The target was a DUF6630 domain-containing protein from Planctomycetia, possibly a single domain of it, and the starting design was a 64-residue minibinder. All structures and binding effects here were computed rather than measured, and may be mistaken.

Target sequence: MSDSFEDDETELVTQLAAIIFQNDPDCLSSLRQALGDWQAFCKSEDAAVDLLPKASPSAWEKLIVVGILHHRIVEAALDIRLHDLFDGLKTIAPAALADCPWDCLGDESKEYDREMYLESISRKLHFAGHGIVLLYKYSETLPIVILRLADIERLLEAAAELTQGEVVSLGD

Starting binder: LFRLLYKIAEQIISRLARKPNEKSEERVKKFAKHAKEHHGESFLDYLFKENPELGKAIKKYWDQ

A model of the two together, with the target as the first chain:
């Protein structure tokens, strides 16, 4: 019989998603649908095809699409304008950060690339008990999530066996 | 981009050192293959310049 393309990391990705999505039942339900039948998911969520025009994405890639659709992940192109990256970070930031002066678009950012900017923001978030985590998928576009420091620790440990991508903390 | 790849290399080599098994080794091989295919020897040269021990560790898998 034919091989399954998603079975050996589907359970791991589901486990990681519980941390990344903070056990949000809407996000987790959406992920189960995407993992169960990607073609059907794309028909019900037509924006998914625009984000990931692949016939057979990995479980990790499906997690990232779901996160973007639910405004928990922002994806930064290599040449993203930092203003747009800032807007994306505001969108995905947990409510606990609403009054935190972590966000900045100063004149100094003209010399920053995407990664320098994110490192600067991550240092500021650290004082609010949060950090930036990258959900690397072997591409120039960069999926970003903002998590509490304790959740980052748990995520890094849980992702130790992940092969479809890399979880990277910018924290320190 | 090379700074991000540097962080990933550090992380996967550290994990391999702590848990030297087939899966950890395959993870390093996958990373090295991807980095070689997309960035060539420039990335490996960068690693050796920035952290010779990390460069040596990645080089072990660079041609595998």
């Amino acid at each position: 019989m034919s091989d399954s393309f998603e079975d050996d990391e589907t359970e791991l990705v589901t486990q990681l998603a519980a941390i990344i999505f903070q056990n949000d039942p809407d996000c987790l339900s959406s992920l189960r649908q995407a993992l169960g039948d990607w073609q059907a998911f794309c028909k019900s969520e037509d924006a998914a095809v625009d984000l990931l025009p692949k016939a057979s994405p990995s479980a990790w890639e499906k997690l990232i699409v779901v996160g973007i659709l639910h405004h928990r992940i922002v994806e930064a192109a290599l040449d993203i304008r930092l203003h747009d990256l800032f807007d994306g970070l505001k969108t995905i930031a947990p409510a606990a950060l609403a009054d935190c002066p972590w966000d900045c678009l100063g004149d100094e950012s003209k010399e920053y690339d995407r990664e320098m900017y994110l490192e600067s923001i991550s240092r500021k978030l650290h004082f609010a008990g949060h950090g930036i985590v990258l959900l690397y998928k072997y591409s120039e576009t960069l999926p970003i999530v903002i998590l509490r420091l304790a959740d980052i620790e748990r995520l890094l440990e849980a992702a130790a066996e992940l092969t479809q991508g890399e979880v990277v903390s910018l924290g320190d | 981009l090379f700074r991000l790849l540097y962080k990933i290399a550090e992380q996967i080599i550290s994990r391999l050192a702590r848990k030297p098994n087939e899966k950890s080794e395959e993870r390093v091989k996958k990373f090295a293959k991807h980095a070689k295919e997309h960035h060539g020897e420039s990335f490996l040269d960068y690693l050796f310049k920035e952290n010779p021990e990390l460069g040596k560790a990645i080089k072990k898998y660079w041609d595998q």

The binder sat against the target with two helices. On the first, L4, K7 and I8 covered a strand surface formed by target L134, Y136, L142, E166 and V168, while Q11 hydrogen-bonded to the backbone of target V167. Binder R15 and, from the second helix, R27 both paired with target E166 and bonded to nearby backbone. Further along the second helix, K30 and H34 rested on target Y138.

## Design 1

The swaps R3Y, R15G and K30E gave a poorer predicted binder than the start, which remained the baseline. Y3 replaced salt bridges to target D113 and E119 with a hydrogen bond and packing at E119. G15 lost the arginine's contacts with target L156, A160 and E166, and E30 left target Y138 and T163. Removing positive charge opposite such an acidic surface was a plausible cause.

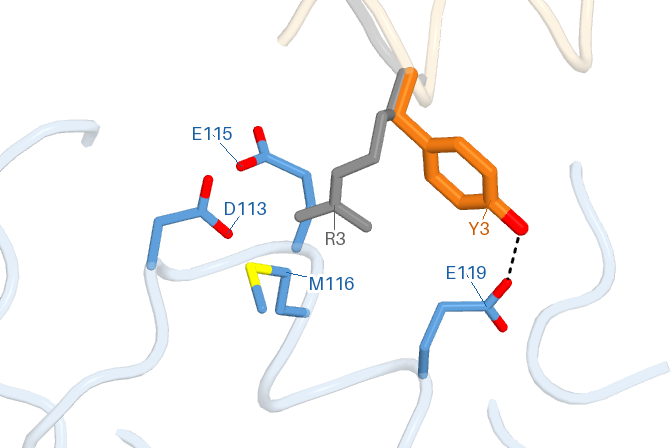
R3Y near target D113, E115 and E119, with the old side chain gray, the new one orange and target residues blue. In every panel, a dashed line is a polar contact in that particular model; only those that persist from model to model count as bonds in the text.

## Design 2

With L1F and L4Q, predicted affinity was lower. At the binder's tip, F1 only grazed the target, without the earlier backbone hydrogen bond to target E115. Q4 lay against target E115 and L134 but no longer L142. A polar amide probably suited that leucine patch less well.

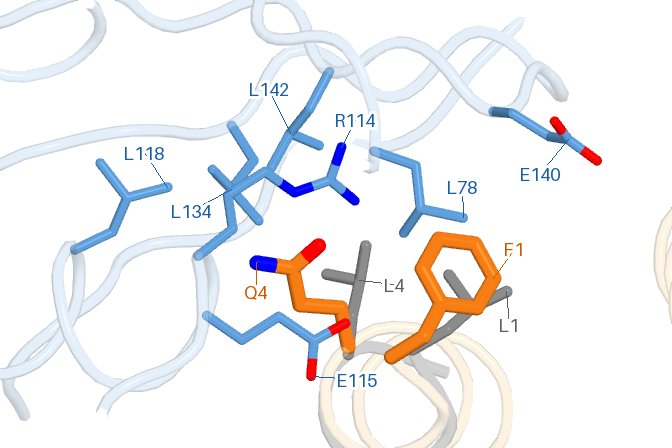
L4Q and L1F beside target E115, L134 and L142.

## Design 3

R15L, R27A and K30F together were predicted to bind far worse. No reliable pose emerged, so the new contacts were unknown. The replaced residues had bonded to target backbone between L156 and T163, and both arginines had paired with target E166. Hydrocarbon side chains could do neither.

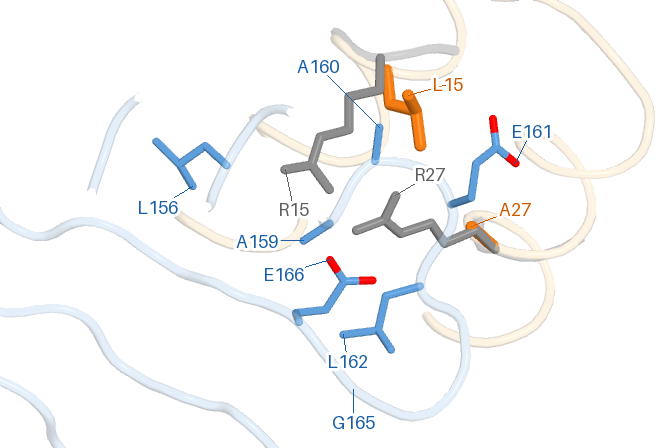
R15L and R27A laid onto the earlier pose, near target A160, L162 and E166.

## Design 4

Combining L1F, L4K and Q11W was expected to reduce affinity sharply. The binder's placement was again uncertain. Lysine may have brought charge into the patch at target L134 and L142, and the bulky tryptophan may have been unable to copy glutamine's bond to target V167.

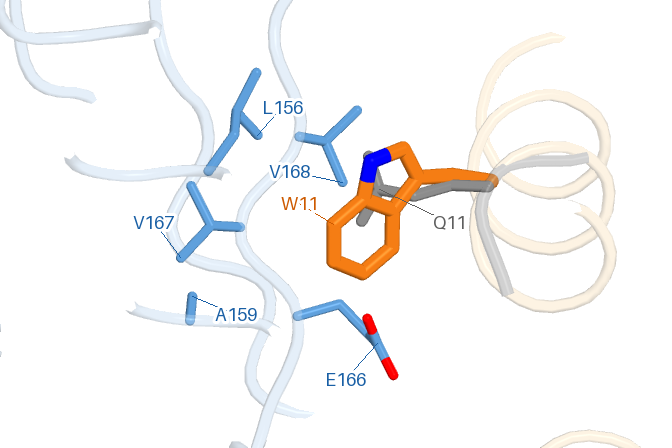
Q11W laid onto the earlier pose, near target E166, V167 and V168.

## Design 5

The design carrying Q11R, R27Y and K30I was inferior by the score. Its pose shifted, though R11 still bonded to the backbone of target V167. Y27 lay on target Y138 and T163, giving up the arginine's backbone bonds and salt bridge, and I30 kept Y138 but lost the bond to T163. Packing apparently did not make up for those polar links.

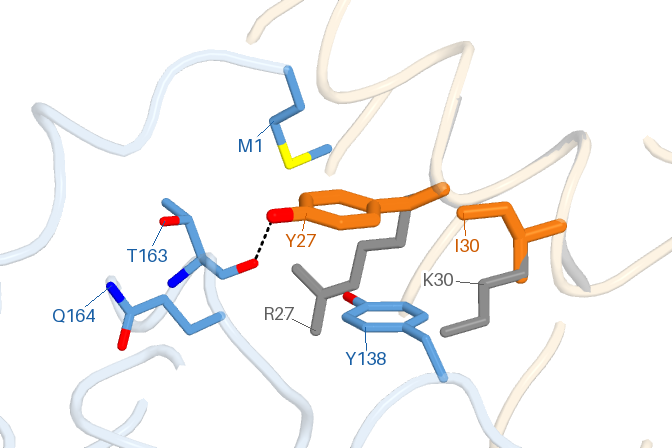
R27Y and K30I near target Y138 and T163, with the old binder laid onto the new pose.

## Design 6

S14D, H34F and H38R yielded a better predicted binder, which became the baseline. In the second helix, R38 formed a salt bridge with target E140, where histidine had made no lasting contact. F34 kept the packing on target Y138 without histidine's hydrogen bond, and position 14 stayed off the interface. Binder K7 also gained a salt bridge to target E119 and a bond to the backbone of S169. The added charge pairs may have helped, but no swap was tested alone.

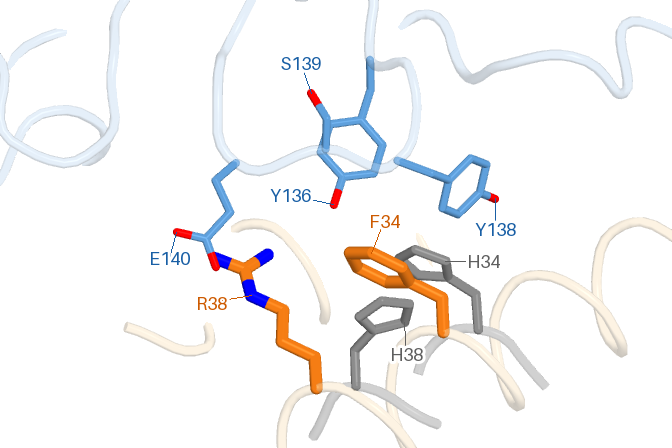
H34F and H38R beside target Y138, S139 and E140.

## Design 7

Predicted affinity was much lower with K7D and F34V. D7 lost the lysine's contacts with target V168, S169 and L170, and turned a salt bridge with target E119 into a likely repulsion. V34 still touched target Y138, though with a smaller side chain.

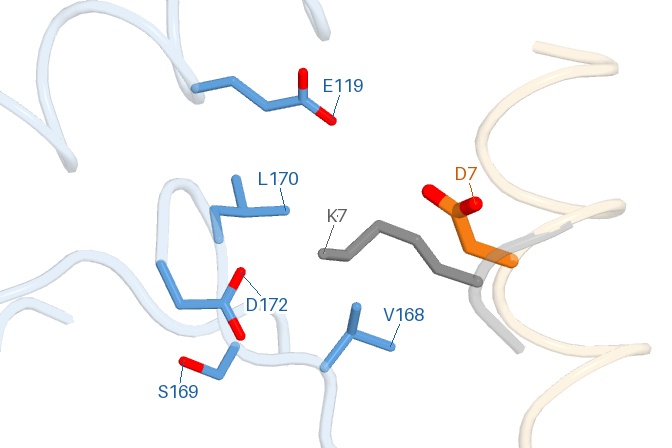
K7D among target E119, V168, S169 and L170.

## Design 8

The swaps L1M, I12V and F31L were expected to enhance affinity, and all were carried into the baseline. Where leucine had only brushed target D113, the flexible M1 packed on target Y136 and restored the backbone bond to E115. V12 settled against target E166, which isoleucine had scarcely reached. L31 eased away from target Y138, while binder F34 added contact with S139. A closer overall fit may have outweighed the loss of binder K7's salt bridge.

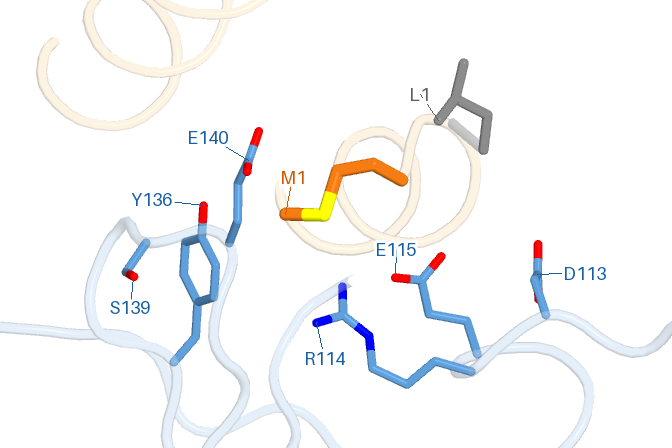
L1M near target D113, E115 and Y136.

## Design 9

K7N, I8L and R15Q made a much poorer predicted binder. The shorter N7 left target V168 and S169, and Q15 only skimmed target A160 and E161. L8 kept target Y136 but traded V168 for Y138 and E166. Positions 7 and 8 both left V168, perhaps loosening the first helix, as binder L4 also lost target L142.

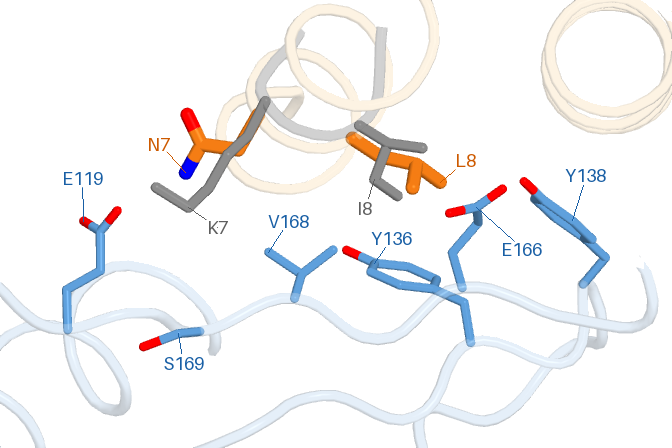
I8L and K7N near target Y136, Y138, V168 and S169.

## Design 10

The pair K7I and L31Y was predicted to bind worse. I7 hardly reached target V168 and lacked the bond to S169. Y31 gained packing on target Y138, but binder M1, V12 and R27 each lost packing, suggesting that the swaps disturbed the wider fit.

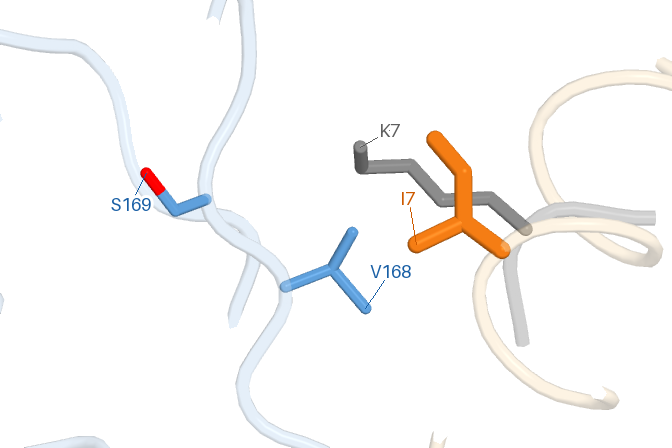
K7I beside target V168 and S169.

## Design 11

With R3K, Q11W and F34L, the design was far inferior by the score. No dependable pose was found. In the baseline, R3 had paired with target D113, Q11 had bonded to target E166 and V167, and F34 had covered target Y138 and S139. Both designs containing Q11W lacked a clear pose, which cast suspicion on tryptophan without isolating it.

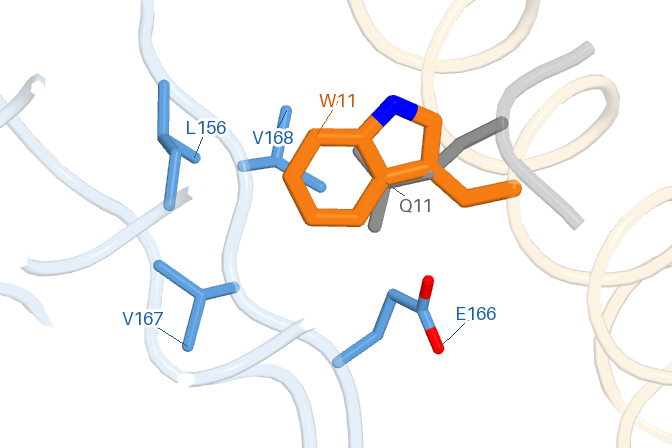
Q11W near target L156, E166 and V167.

## Design 12

V12I, L31I and F34L were expected to reduce affinity greatly. I12 and I31 made much the same contacts as their predecessors. L34, however, left target Y138 and S139 and only grazed Y136, and binder Q11 lost its bond to target E166. As with valine earlier, an aliphatic side chain at 34 seemed a weak substitute for the ring.

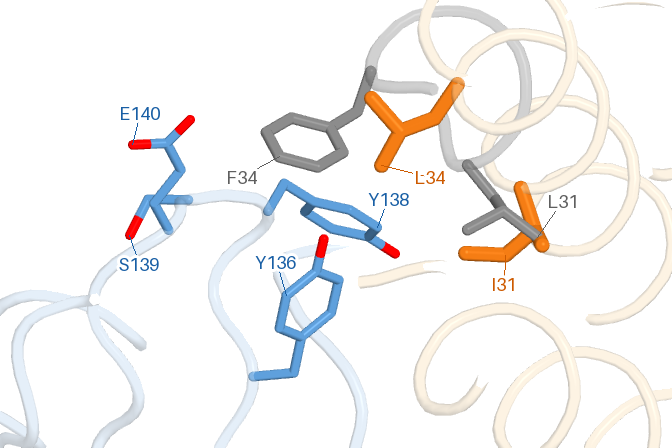
F34L and L31I near target Y136, Y138 and S139.

## Design 13

Predicted affinity was far lower for L5V, V12I and K30H. V5 lost a marginal contact with target Y136, and I12 drew back from target E166. H30 stayed on target Y138 but dropped the bond to T163, perhaps for lack of reach. Binder Q11 again lost its bond to target E166, as in the other design with V12I.

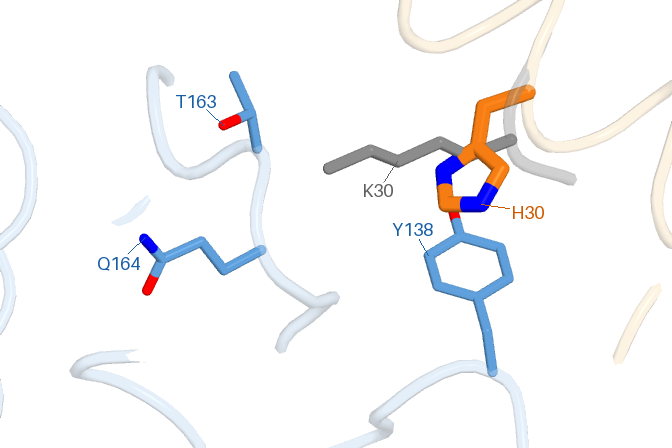
K30H beside target Y138, T163 and Q164.

## Design 14

M1K with K19R left predicted affinity about the same, and the baseline stood. K1 gave up the contacts with target E115 and Y136, while R19, in the binder's loop, gained a salt bridge to target E157. The effects may have cancelled, or both sites may have mattered little.

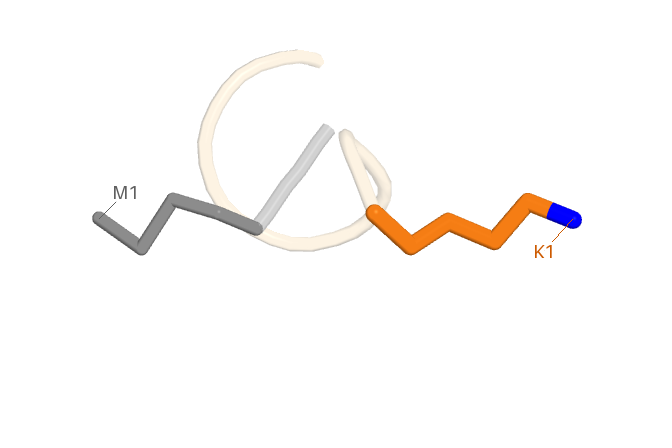
M1K with the old binder laid onto the new pose, and no target residue near enough to draw.

## Design 15

The combination of Q11S, R38H and H39K was predicted to bind much worse. S11 lost the bonds to target E166 and V167, presumably being too short. H38 barely met target E140, but K39 took over that salt bridge, making position 11 the likelier source of the loss.

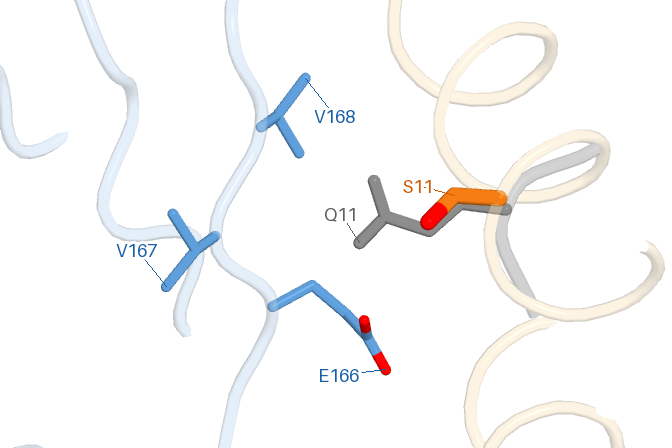
Q11S beside target E166, V167 and V168.

## Design 16

Q11H and R27D produced a far poorer predicted binder. Its pose could not be assigned with confidence. R27 had bonded to the backbone of target A160 and L162 and paired with E166, groups that an aspartate would be expected to repel. Histidine may also have missed Q11's hydrogen bonds.

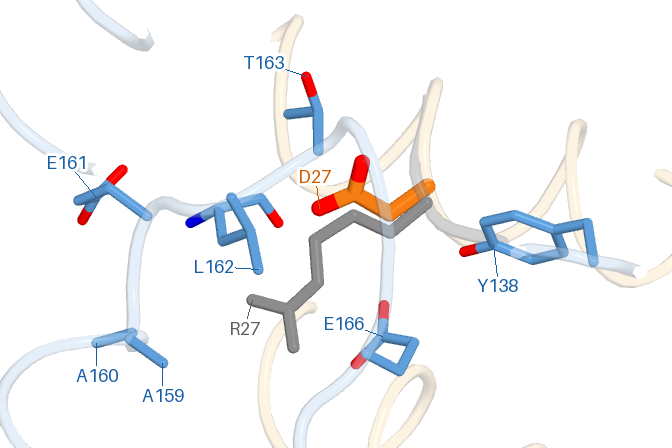
R27D laid onto the earlier pose, near target A160, L162 and E166.

## Design 17

With N21T and E26L, the design was superior by the score and became the baseline. In the second helix, L26 packed on target T163, where glutamate had made no stable contact. T21 gave up a faint contact with target E161, and binder V12 lost its packing on target E166. The gain plausibly came from the new nonpolar contact and less negative charge near an acidic surface.

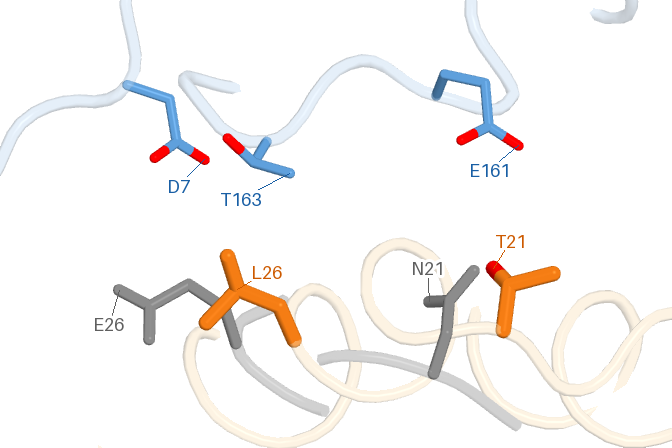
E26L and N21T near target D7, E161 and T163.

## Design 18

R3S, K7S and R15H were predicted to bind about as well as the baseline, which was kept. Position 3 was marginal before and after. S7 lost contact with target V168, S169 and D172, and H15 gave up firm packing on target A160 and a salt bridge to E161. The contacts did not explain this tolerance, which argued against either K7 or R15 being essential.

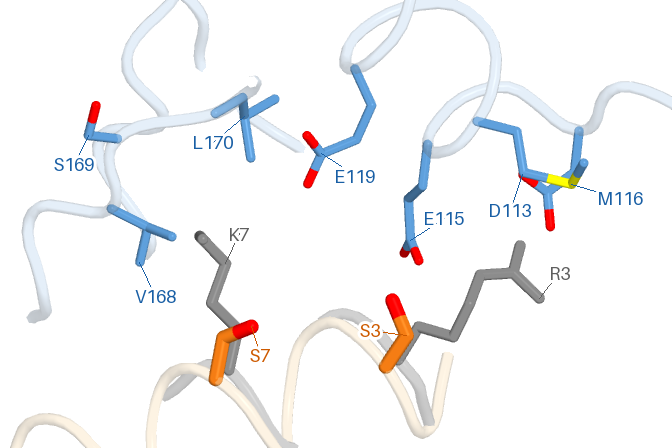
K7S and R3S near target E115, M116, V168 and S169.

## The final design

Design 17 was the best overall, carrying L1M, I12V, S14D, N21T, E26L, F31L, H34F and H38R. It had a confidently modelled interface and was predicted to bind far better than the start.

Final binder: MFRLLYKIAEQVIDRLARKPTEKSELRVKKLAKFAKERHGESFLDYLFKENPELGKAIKKYWDQ

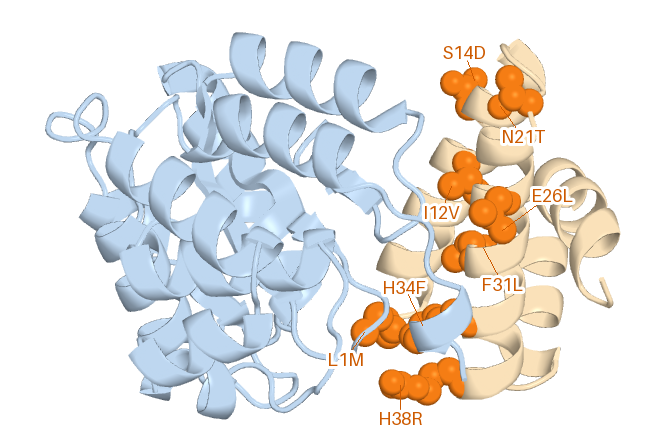
The final complex, with the target pale blue, the binder pale orange and side chains differing from the start as orange spheres.

## What the target wanted

The predictions favored nonpolar L4 and I8 over target L134, Y136, L142 and V168, with glutamine at 11 to bond to target E166 and V167. On the second helix, they favored arginine at 27 for target E166 and nearby backbone, and lysine at 30 to lie along target Y138 and reach T163. Better designs added phenylalanine at 34 against target Y138, arginine at 38 facing target E140, and leucine at 26 on target T163. Binder positions 1, 3, 7 and 15 allowed some substitutions. Because swaps always came in groups, these preferences remained inferences.

The predictions disfavored designs with acidic residues at 7, 27 or 30, polar residues at 4, aliphatic residues at 34, or any tested replacement for Q11, R27 or K30.